Sequence edits in a nanobody modelled against a bacterial ferredoxin-type protein

The target is a bacterial 4Fe-4S ferredoxin-type domain-containing protein.

Target sequence: MGYHEWKSCIDACLQCAAVCNHCAASCTQEDDVNMMANCIALDMQCAAVCYTAAQLMSMGSDKAKAMCVICAELCEACGNECGKHDMKHCQECSQLCLACAQECRKMAA

Starting nanobody, numbered sequentially along the chain: DVQLQESGGGLVQAGGSLRLSCAASGSLDSFGVKGWWRQAPGKEREFVARITYDGDIKLADSVKGRFTISIDSAENTLALQMNRLKPEDTAVYYCFAARSRLYWGQGTQVTVSS

A model of the two together, with the target as the first chain:
Amino acid sequence: MGYHEWKSCIDACLQCAAVCNHCAASCTQEDDVNMMANCIALDMQCAAVCYTAAQLMSMGSDKAKAMCVICAELCEACGNECGKHDMKHCQECSQLCLACAQECRKMAA
Amino acid sequence: DVQLQESGGGLVQAGGSLRLSCAASGSLDSFGVKGWWRQAPGKEREFVARITYDGDIKLADSVKGRFTISIDSAENTLALQMNRLKPEDTAVYYCFAARSRLYWGQGTQVTVSS
Repeated sequence: MGYHEWKSCIDACLQCAAVCNHCAASCTQEDDVNMMANCIALDMQCAAVCYTAAQLMSMGSDKAKAMCVICAELCEACGNECGKHDMKHCQECSQLCLACAQECRKMAA
Repeated sequence: DVQLQESGGGLVQAGGSLRLSCAASGSLDSFGVKGWWRQAPGKEREFVARITYDGDIKLADSVKGRFTISIDSAENTLALQMNRLKPEDTAVYYCFAARSRLYWGQGTQVTVSS
């Protein structure tokens, strides 16, 4: 139970949070930042819930599975939005977010 | 760790076709996202195509209508069909798969002569 059992999902969440923060910061440097607004908003939400999910799983919280359900939904939304854009940072974020969503669904099931 | 191995690269004339394959040592179905990136000499690696665990496909704008991505779950291989190739498609093509991290193959060279 807890940290060792959920290590794969914890790692996915921490990596996803990091790439979402990178993607959000990179989006603010794009020429058409208004086009990136939805990406930025979802990146910030996804990063926040991913950090929280990783924390709860690491502590063996009985709320970890419920948080992973929310995390999966936000990671999927973020991954789908970022995946609309061909920029390297958007595709890196999209691919890790969508993979993280799958890990969170496995954990919550 | 998962091993990814590309094959099918080579030299082809402009307008021609190539099919790349990627074999994995573990089940490709265990990865949330699988796909292809490429890197031309002196350029950053760029996205080409990906397919998600639920079958959703995204292709880069530069390859739409020319490239097709697919998975053969029975053979546990990822494929990239490349049609109407152009000299600007010349690059090393990398297979990738994402789970708790990104896994990359070693790359296969595609050269399109004019």

Every structure and every statement about binding here comes from a computed prediction of the interface, and none from measurement.

The first trial changes the binder's phenylalanine 31 to tyrosine, in CDR1. If this edit is applied, binding is predicted to go up. Neither ring keeps a steady contact with the target, so the added hydroxyl has no evident partner there. The one new contact lies in CDR3, where the binder's Ser100 settles against the target's Asp11. An indirect effect on how the loops sit is possible, but the contacts do not establish a cause. Tyr31 is carried forward.

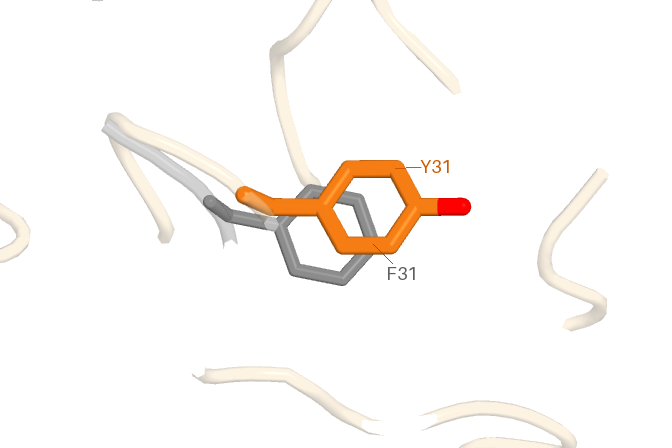
Phenylalanine 31 to tyrosine, with no target residue near enough to draw; in the close-ups the old side chain is gray, the new one orange and target residues blue. In every panel, a dashed line is a polar contact in that particular model; the description keeps to bonds found in a majority of the models.

The second trial changes arginine 99 to asparagine, in CDR3. As a variant of the best design so far, this is predicted to be a far weaker binder. The arginine lies along the target's Glu103, forms a salt bridge with it and hydrogen bonds to Ser8, although it also comes near the like charge of Lys106. Short, neutral asparagine only grazes the target's Ala12, Ala99 and Glu103. The binder also loses the backbone hydrogen bond from Ser30 to target Lys106 and the contact of Ser100 with target Asp11. Both reach and positive charge appear to matter here, and Arg99 stays.

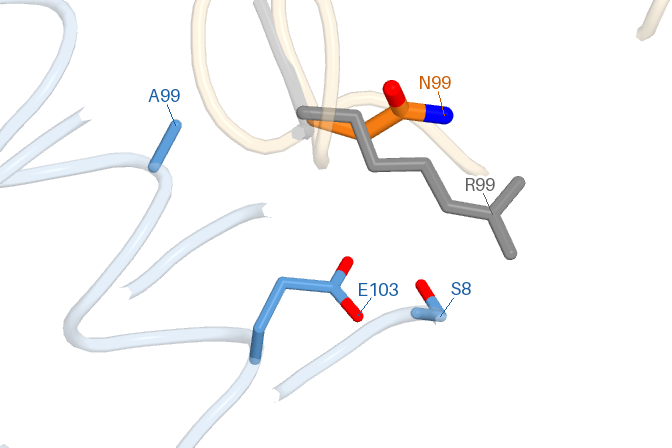
Arginine 99 to asparagine, shown with the target's Ser8, Ala99 and Glu103.

The third trial changes valine 33 to methionine, in CDR1. As long as this edit is included, the binder is expected to fall far short of the best design so far. Valine nestles against Gln95, Leu98 and Ala99 on a target helix. With methionine, the complex cannot be modelled reliably, so there are no new contacts to interpret. Since both residues are nonpolar, a plausible reading is that the longer chain does not fit a space suited to a compact, branched one. Val33 is retained.

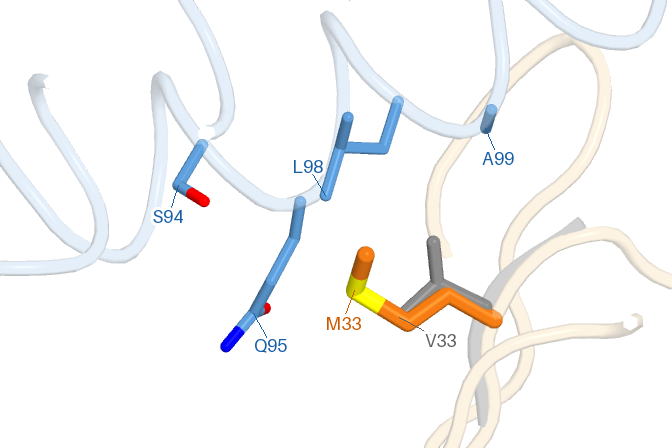
Valine 33 to methionine, shown with the target's Ser94, Gln95, Leu98 and Ala99.

The fourth trial changes lysine 58 to tyrosine, in CDR2. By prediction, this edit impairs binding. Lysine forms a salt bridge with Asp86 in a target loop and hydrogen bonds to the backbone of Gly83. Tyrosine trades these for a hydrogen bond to the target's Asn80. Nearby, the binder's Arg50 gains hydrogen bonds to target Gln91 and Ser94, while its Asp54 comes close to the like charge of target Glu76. The rigid ring seems to bring a less favorable local arrangement despite the new bonds, and the edit is dropped.

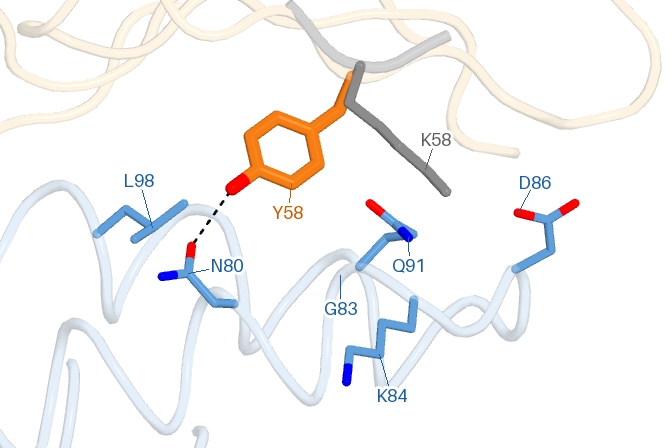
Lysine 58 to tyrosine, shown with target residues including Asn80, Gly83, Asp86 and Gln91.

The fifth trial changes lysine 58 to leucine. Predicted binding after this edit is about the same. Leucine can make neither the salt bridge nor the hydrogen bond, and simply rests against the target's Gly83. The charge pair therefore looks dispensable, perhaps because an exposed salt bridge competes with water and a modest nonpolar contact is worth as much. With nothing gained, the best design so far keeps Lys58.

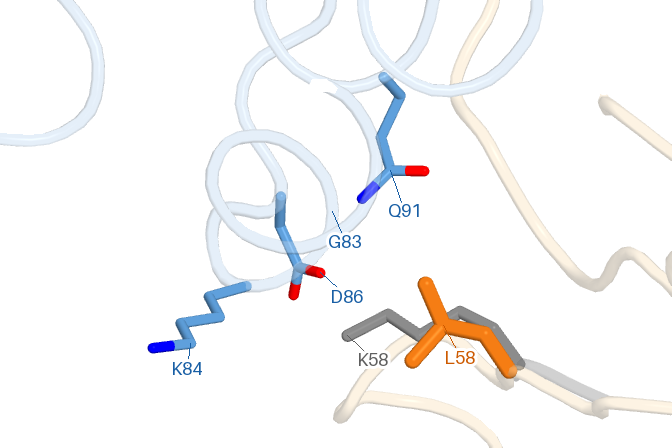
Lysine 58 to leucine, shown with the target's Gly83, Lys84, Asp86 and Gln91.

The sixth trial changes valine 33 to aspartate. Binding to the target after this edit is computed to be sharply reduced. Aspartate still meets the target's Gln95 but loses Leu98 and Ala99. The binder's Arg50 picks up contacts with target Gln91, Ser94 and Gln95, but Ser30 loses its bond to target Lys106, Lys58 its bond to target Gly83, and Arg99 its close fit with target Glu103. A carboxylate is costly to strip of water beside nonpolar groups. Together with the methionine result, this suggests that the position needs to be both compact and hydrophobic, so valine remains.

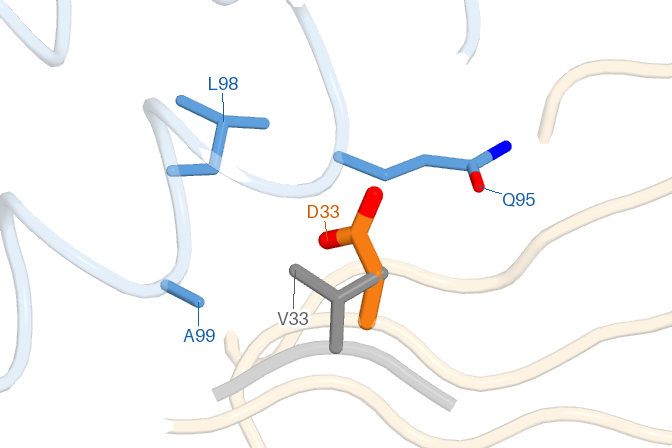
Valine 33 to aspartate, shown with the target's Gln95, Leu98 and Ala99.

The seventh trial changes leucine 102 to lysine, in CDR3. If the binder takes this edit, binding is expected to go down steeply. The original leucine leans against the target's Leu96, a simple hydrophobic pairing. The lysine variant yields no trustworthy placement on the target, so its contacts are unknown. A charged amine is probably a poor cover for that nonpolar patch, and the edit is set aside.

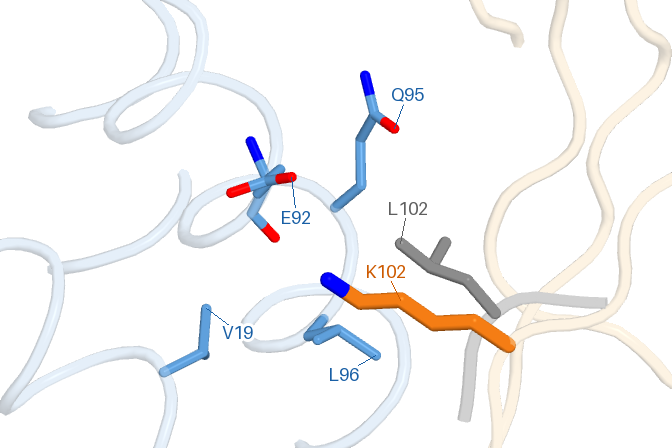
Leucine 102 to lysine, with the variant laid onto the earlier design's pose beside the target's Val19, Glu92, Gln95 and Leu96.

The eighth trial changes aspartate 54 to leucine, in CDR2. Compared with the best design so far, this variant is predicted to be a stronger binder. The aspartate has no steady target contact, and leucine only brushes the target's Glu76. More happens next door, where the binder's Tyr53 gains a hydrogen bond to Glu76 and a contact with target Ala101. The backbone of binder Asp29 also bonds to target Gln102, although Val33 slips off target Ala99. Removing a negative charge near Glu76 may let the loop settle more favorably, which would matter more than leucine's own light touch. Leu54 is carried forward with Tyr31.

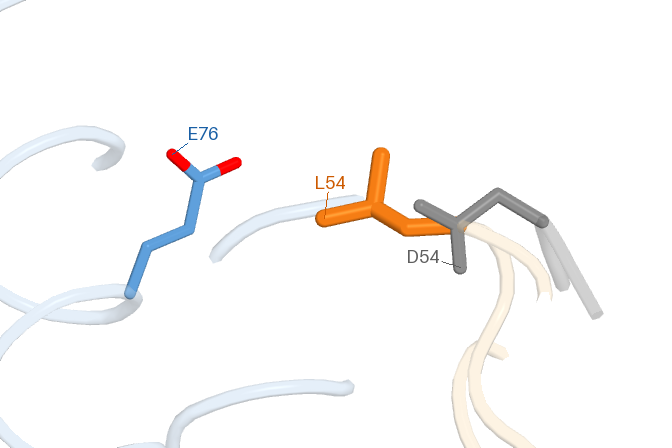
Aspartate 54 to leucine, shown with the target's Glu76.

The ninth trial changes arginine 99 to tyrosine. With this edit included, the binder is predicted to underperform the best design so far by a wide margin. In these models both side chains lie against the target's Glu103, so that contact alone does not explain the difference. The losses are elsewhere: binder Asp29 parts from target Gln102, Tyr53 from target Ala101, and Ser100 from target Ala12. Since small and large neutral replacements both fare badly, arginine's flexible, positive side chain probably suits the surroundings of Glu103, even when no salt bridge is modelled. Arg99 is kept.

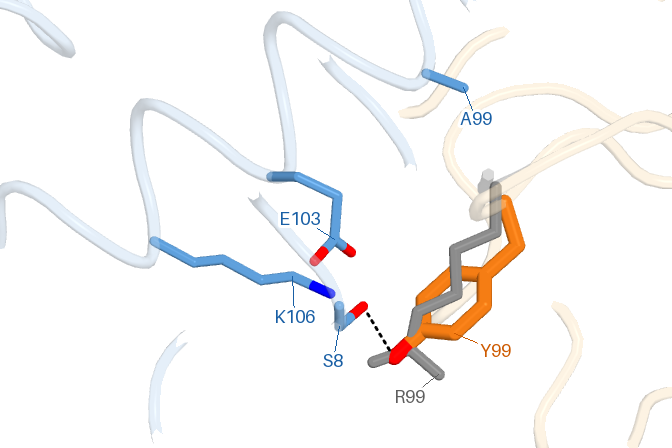
Arginine 99 to tyrosine, shown with the target's Ser8, Ala99, Glu103 and Lys106.

The tenth trial changes lysine 58 to serine. This edit is expected to impair binding. The salt bridge to the target's Asp86 disappears, and serine makes no lasting contact in its place. The binder's Val33 regains target Ala99 and Arg50 bonds to target Gln91 and Ser94, without making up the deficit. Unlike leucine, serine seems too short to offer anything in exchange for the lost charge pair. Lys58 stays.

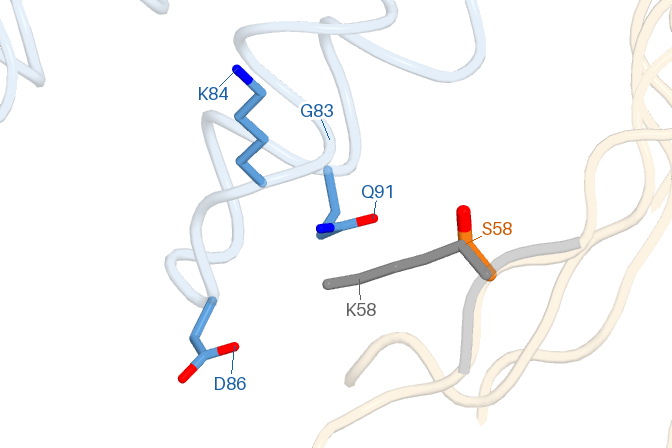
Lysine 58 to serine, shown with the target's Gly83, Lys84, Asp86 and Gln91.

The eleventh trial returns to the edit of lysine 58 to tyrosine, now with Leu54 present. Modelled binding after this edit is weaker. Tyrosine gives up the salt bridge to the target's Asp86, hydrogen bonds to Asn80 and lies against Gly83. The binder's Arg50 again bonds to target Gln91 and Ser94, and Val33 reaches target Ala99, while Asp29 loses its bond to target Gln102. With Asp54 gone, its repulsion from the target's Glu76 cannot be the whole reason tyrosine fares poorly. The ring itself may fit badly, and the edit is not adopted.

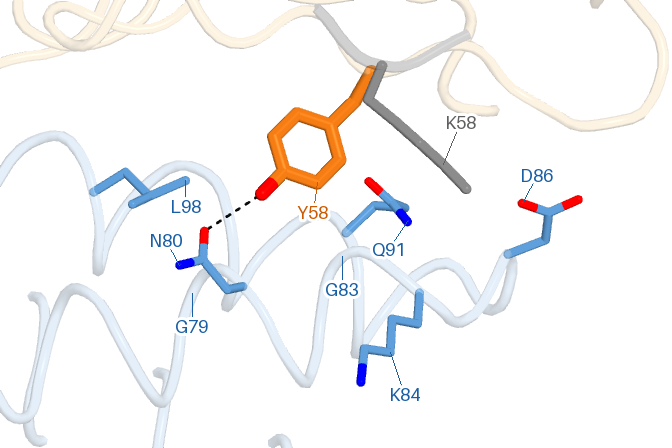
Lysine 58 to tyrosine, shown with target residues including Gly79, Asn80, Gly83 and Asp86.

The twelfth trial changes leucine 102 to phenylalanine. Binding to the target after this edit is predicted to improve. Where leucine meets only the target's Leu96, the broader ring spreads across Glu92, Gln95 and Leu96. The binder's framework residue Phe47 and its Arg50 also close onto target Gln95, and Val33 recovers target Ala99. An aromatic face can cover the hydrocarbon portions of glutamate and glutamine as well as a leucine, so fuller nonpolar coverage is a likely explanation, and one consistent with the lysine result. Phe102 joins Tyr31 and Leu54 in the best design so far.

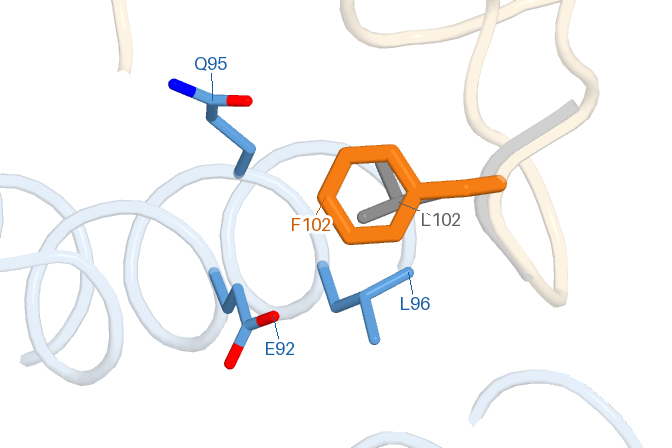
Leucine 102 to phenylalanine, shown with the target's Glu92, Gln95 and Leu96.

The thirteenth trial changes tyrosine 53 to tryptophan, in CDR2. If this edit is made, predicted binding stays roughly flat. Tyrosine hydrogen bonds to the target's Glu76 and lies against Ala101 and Gln102. Tryptophan keeps Gln102 and reaches Leu98, but gives up Glu76 and Ala101. The binder's Asp29 also loses its bond to target Gln102, and Lys58 eases away from target Gly83. The larger ring's hydrophobic contact appears to offset these losses without exceeding them, so Tyr53 remains.

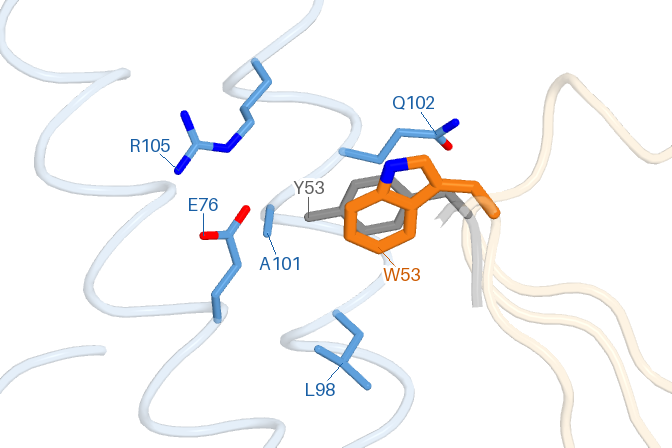
Tyrosine 53 to tryptophan, shown with the target's Glu76, Leu98, Ala101, Gln102 and Arg105.

The fourteenth trial changes arginine 50 to aspartate, in CDR2. Set against the best design so far, this variant is computed to be a much weaker binder. Arginine rests against the target's Gln95, in the heart of the interface. With aspartate, the prediction finds no dependable arrangement of the two proteins. The edit both shortens the side chain and reverses its charge, and either change could be responsible. Arg50 is retained.

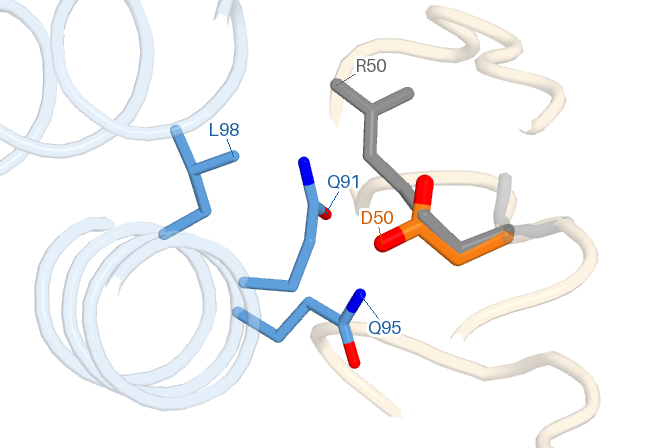
Arginine 50 to aspartate, with the variant laid onto the earlier design's pose beside the target's Gln91, Gln95 and Leu98.

The fifteenth trial revisits lysine 58 to leucine, now alongside Leu54 and Phe102. With this edit in place, the binder is expected to track the best design so far closely. Lysine here touches the target's Gly83, bonds to its backbone and pairs with Asp86, whereas leucine keeps only the touch. Tyrosine can also reach Gly83, so that contact is not sufficient by itself. The common feature of the tolerated residues seems to be an aliphatic chain of adequate length. The design keeps Lys58.

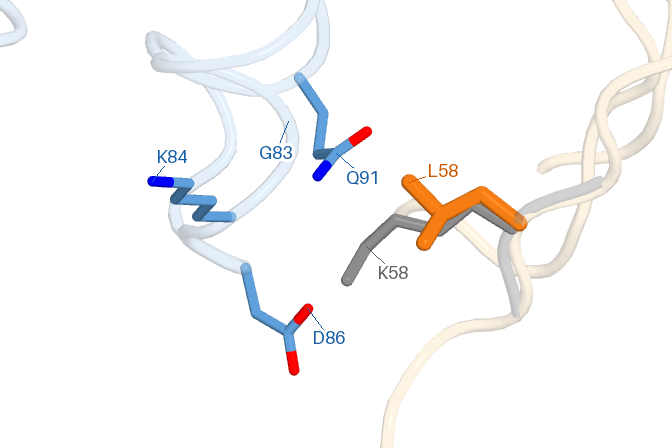
Lysine 58 to leucine, shown with the target's Gly83, Lys84, Asp86 and Gln91.

The sixteenth trial changes serine 100 to proline, in CDR3. The prediction is that this edit severely impairs binding. Serine sits against the target's Asp11 and Ala12. Proline keeps Ala12, leaves Asp11, meets Ala99 and Glu103, and makes a backbone hydrogen bond to Gln15. The other loops shift as well: the binder's Ser30 replaces Asp29 in bonding to target Gln102, Tyr53 moves from target Ala101 to Leu98, and Val33 loses target Ala99. Proline restricts the backbone and may force a loop shape that unsettles the wider interface, whatever it gains locally. Ser100 stays.

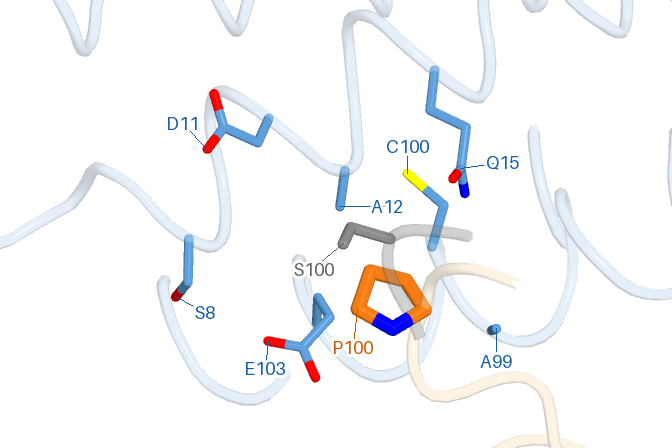
Serine 100 to proline, shown with target residues including Asp11, Ala12, Gln15, Ala99 and Glu103.

The best design overall is the one from the twelfth trial, combining phenylalanine 31 to tyrosine, aspartate 54 to leucine and leucine 102 to phenylalanine. It is predicted to bind far better than the starting nanobody, and its interface is modelled with confidence.

Final sequence: DVQLQESGGGLVQAGGSLRLSCAASGSLDSYGVKGWWRQAPGKEREFVARITYLGDIKLADSVKGRFTISIDSAENTLALQMNRLKPEDTAVYYCFAARSRFYWGQGTQVTVSS

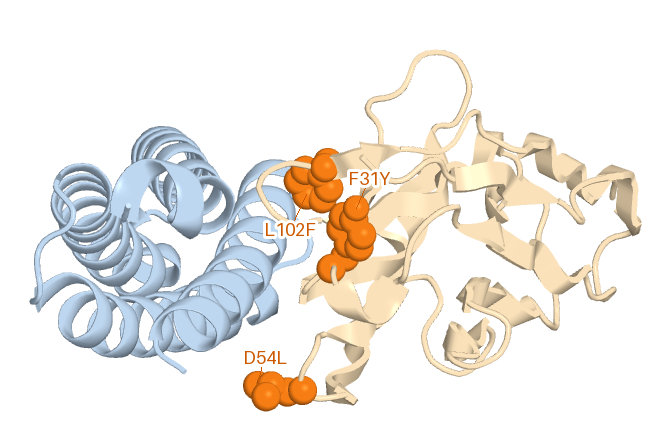
The whole final complex, with the target pale blue, the binder pale orange and the side chains that differ from the start as orange spheres.

The predictions favor a binder that closely covers the target's helical face from Lys88 to Lys106. Target Gln95 is the hub, surrounded by the binder's Val33, Trp37, Phe47, Arg50, Phe96 and Phe102. At the margins, binder Glu44 pairs with target Lys88, and the CDR1 backbone bonds to target Gln102 and Lys106. Trp37, Glu44, Phe47 and Phe96 are never varied, so their importance is inferred from contacts alone.

Among the binder positions tested, the predictions favor compact, nonpolar valine at 33, a broad hydrophobic ring at 102, arginine at 50 and 99, and serine over proline at 100. Position 53 accepts tyrosine or tryptophan, and position 58 lysine or leucine. Leucine is preferred to aspartate at 54, near the target's Glu76, and tyrosine to phenylalanine at 31, for reasons the contacts leave open. The changes to avoid are added length or negative charge at 33, lysine at 102, aspartate at 50, neutral replacements at 99, and serine or tyrosine at 58. New hydrogen bonds are no assurance of better predicted binding, especially when they come at the expense of the fit elsewhere along the helix.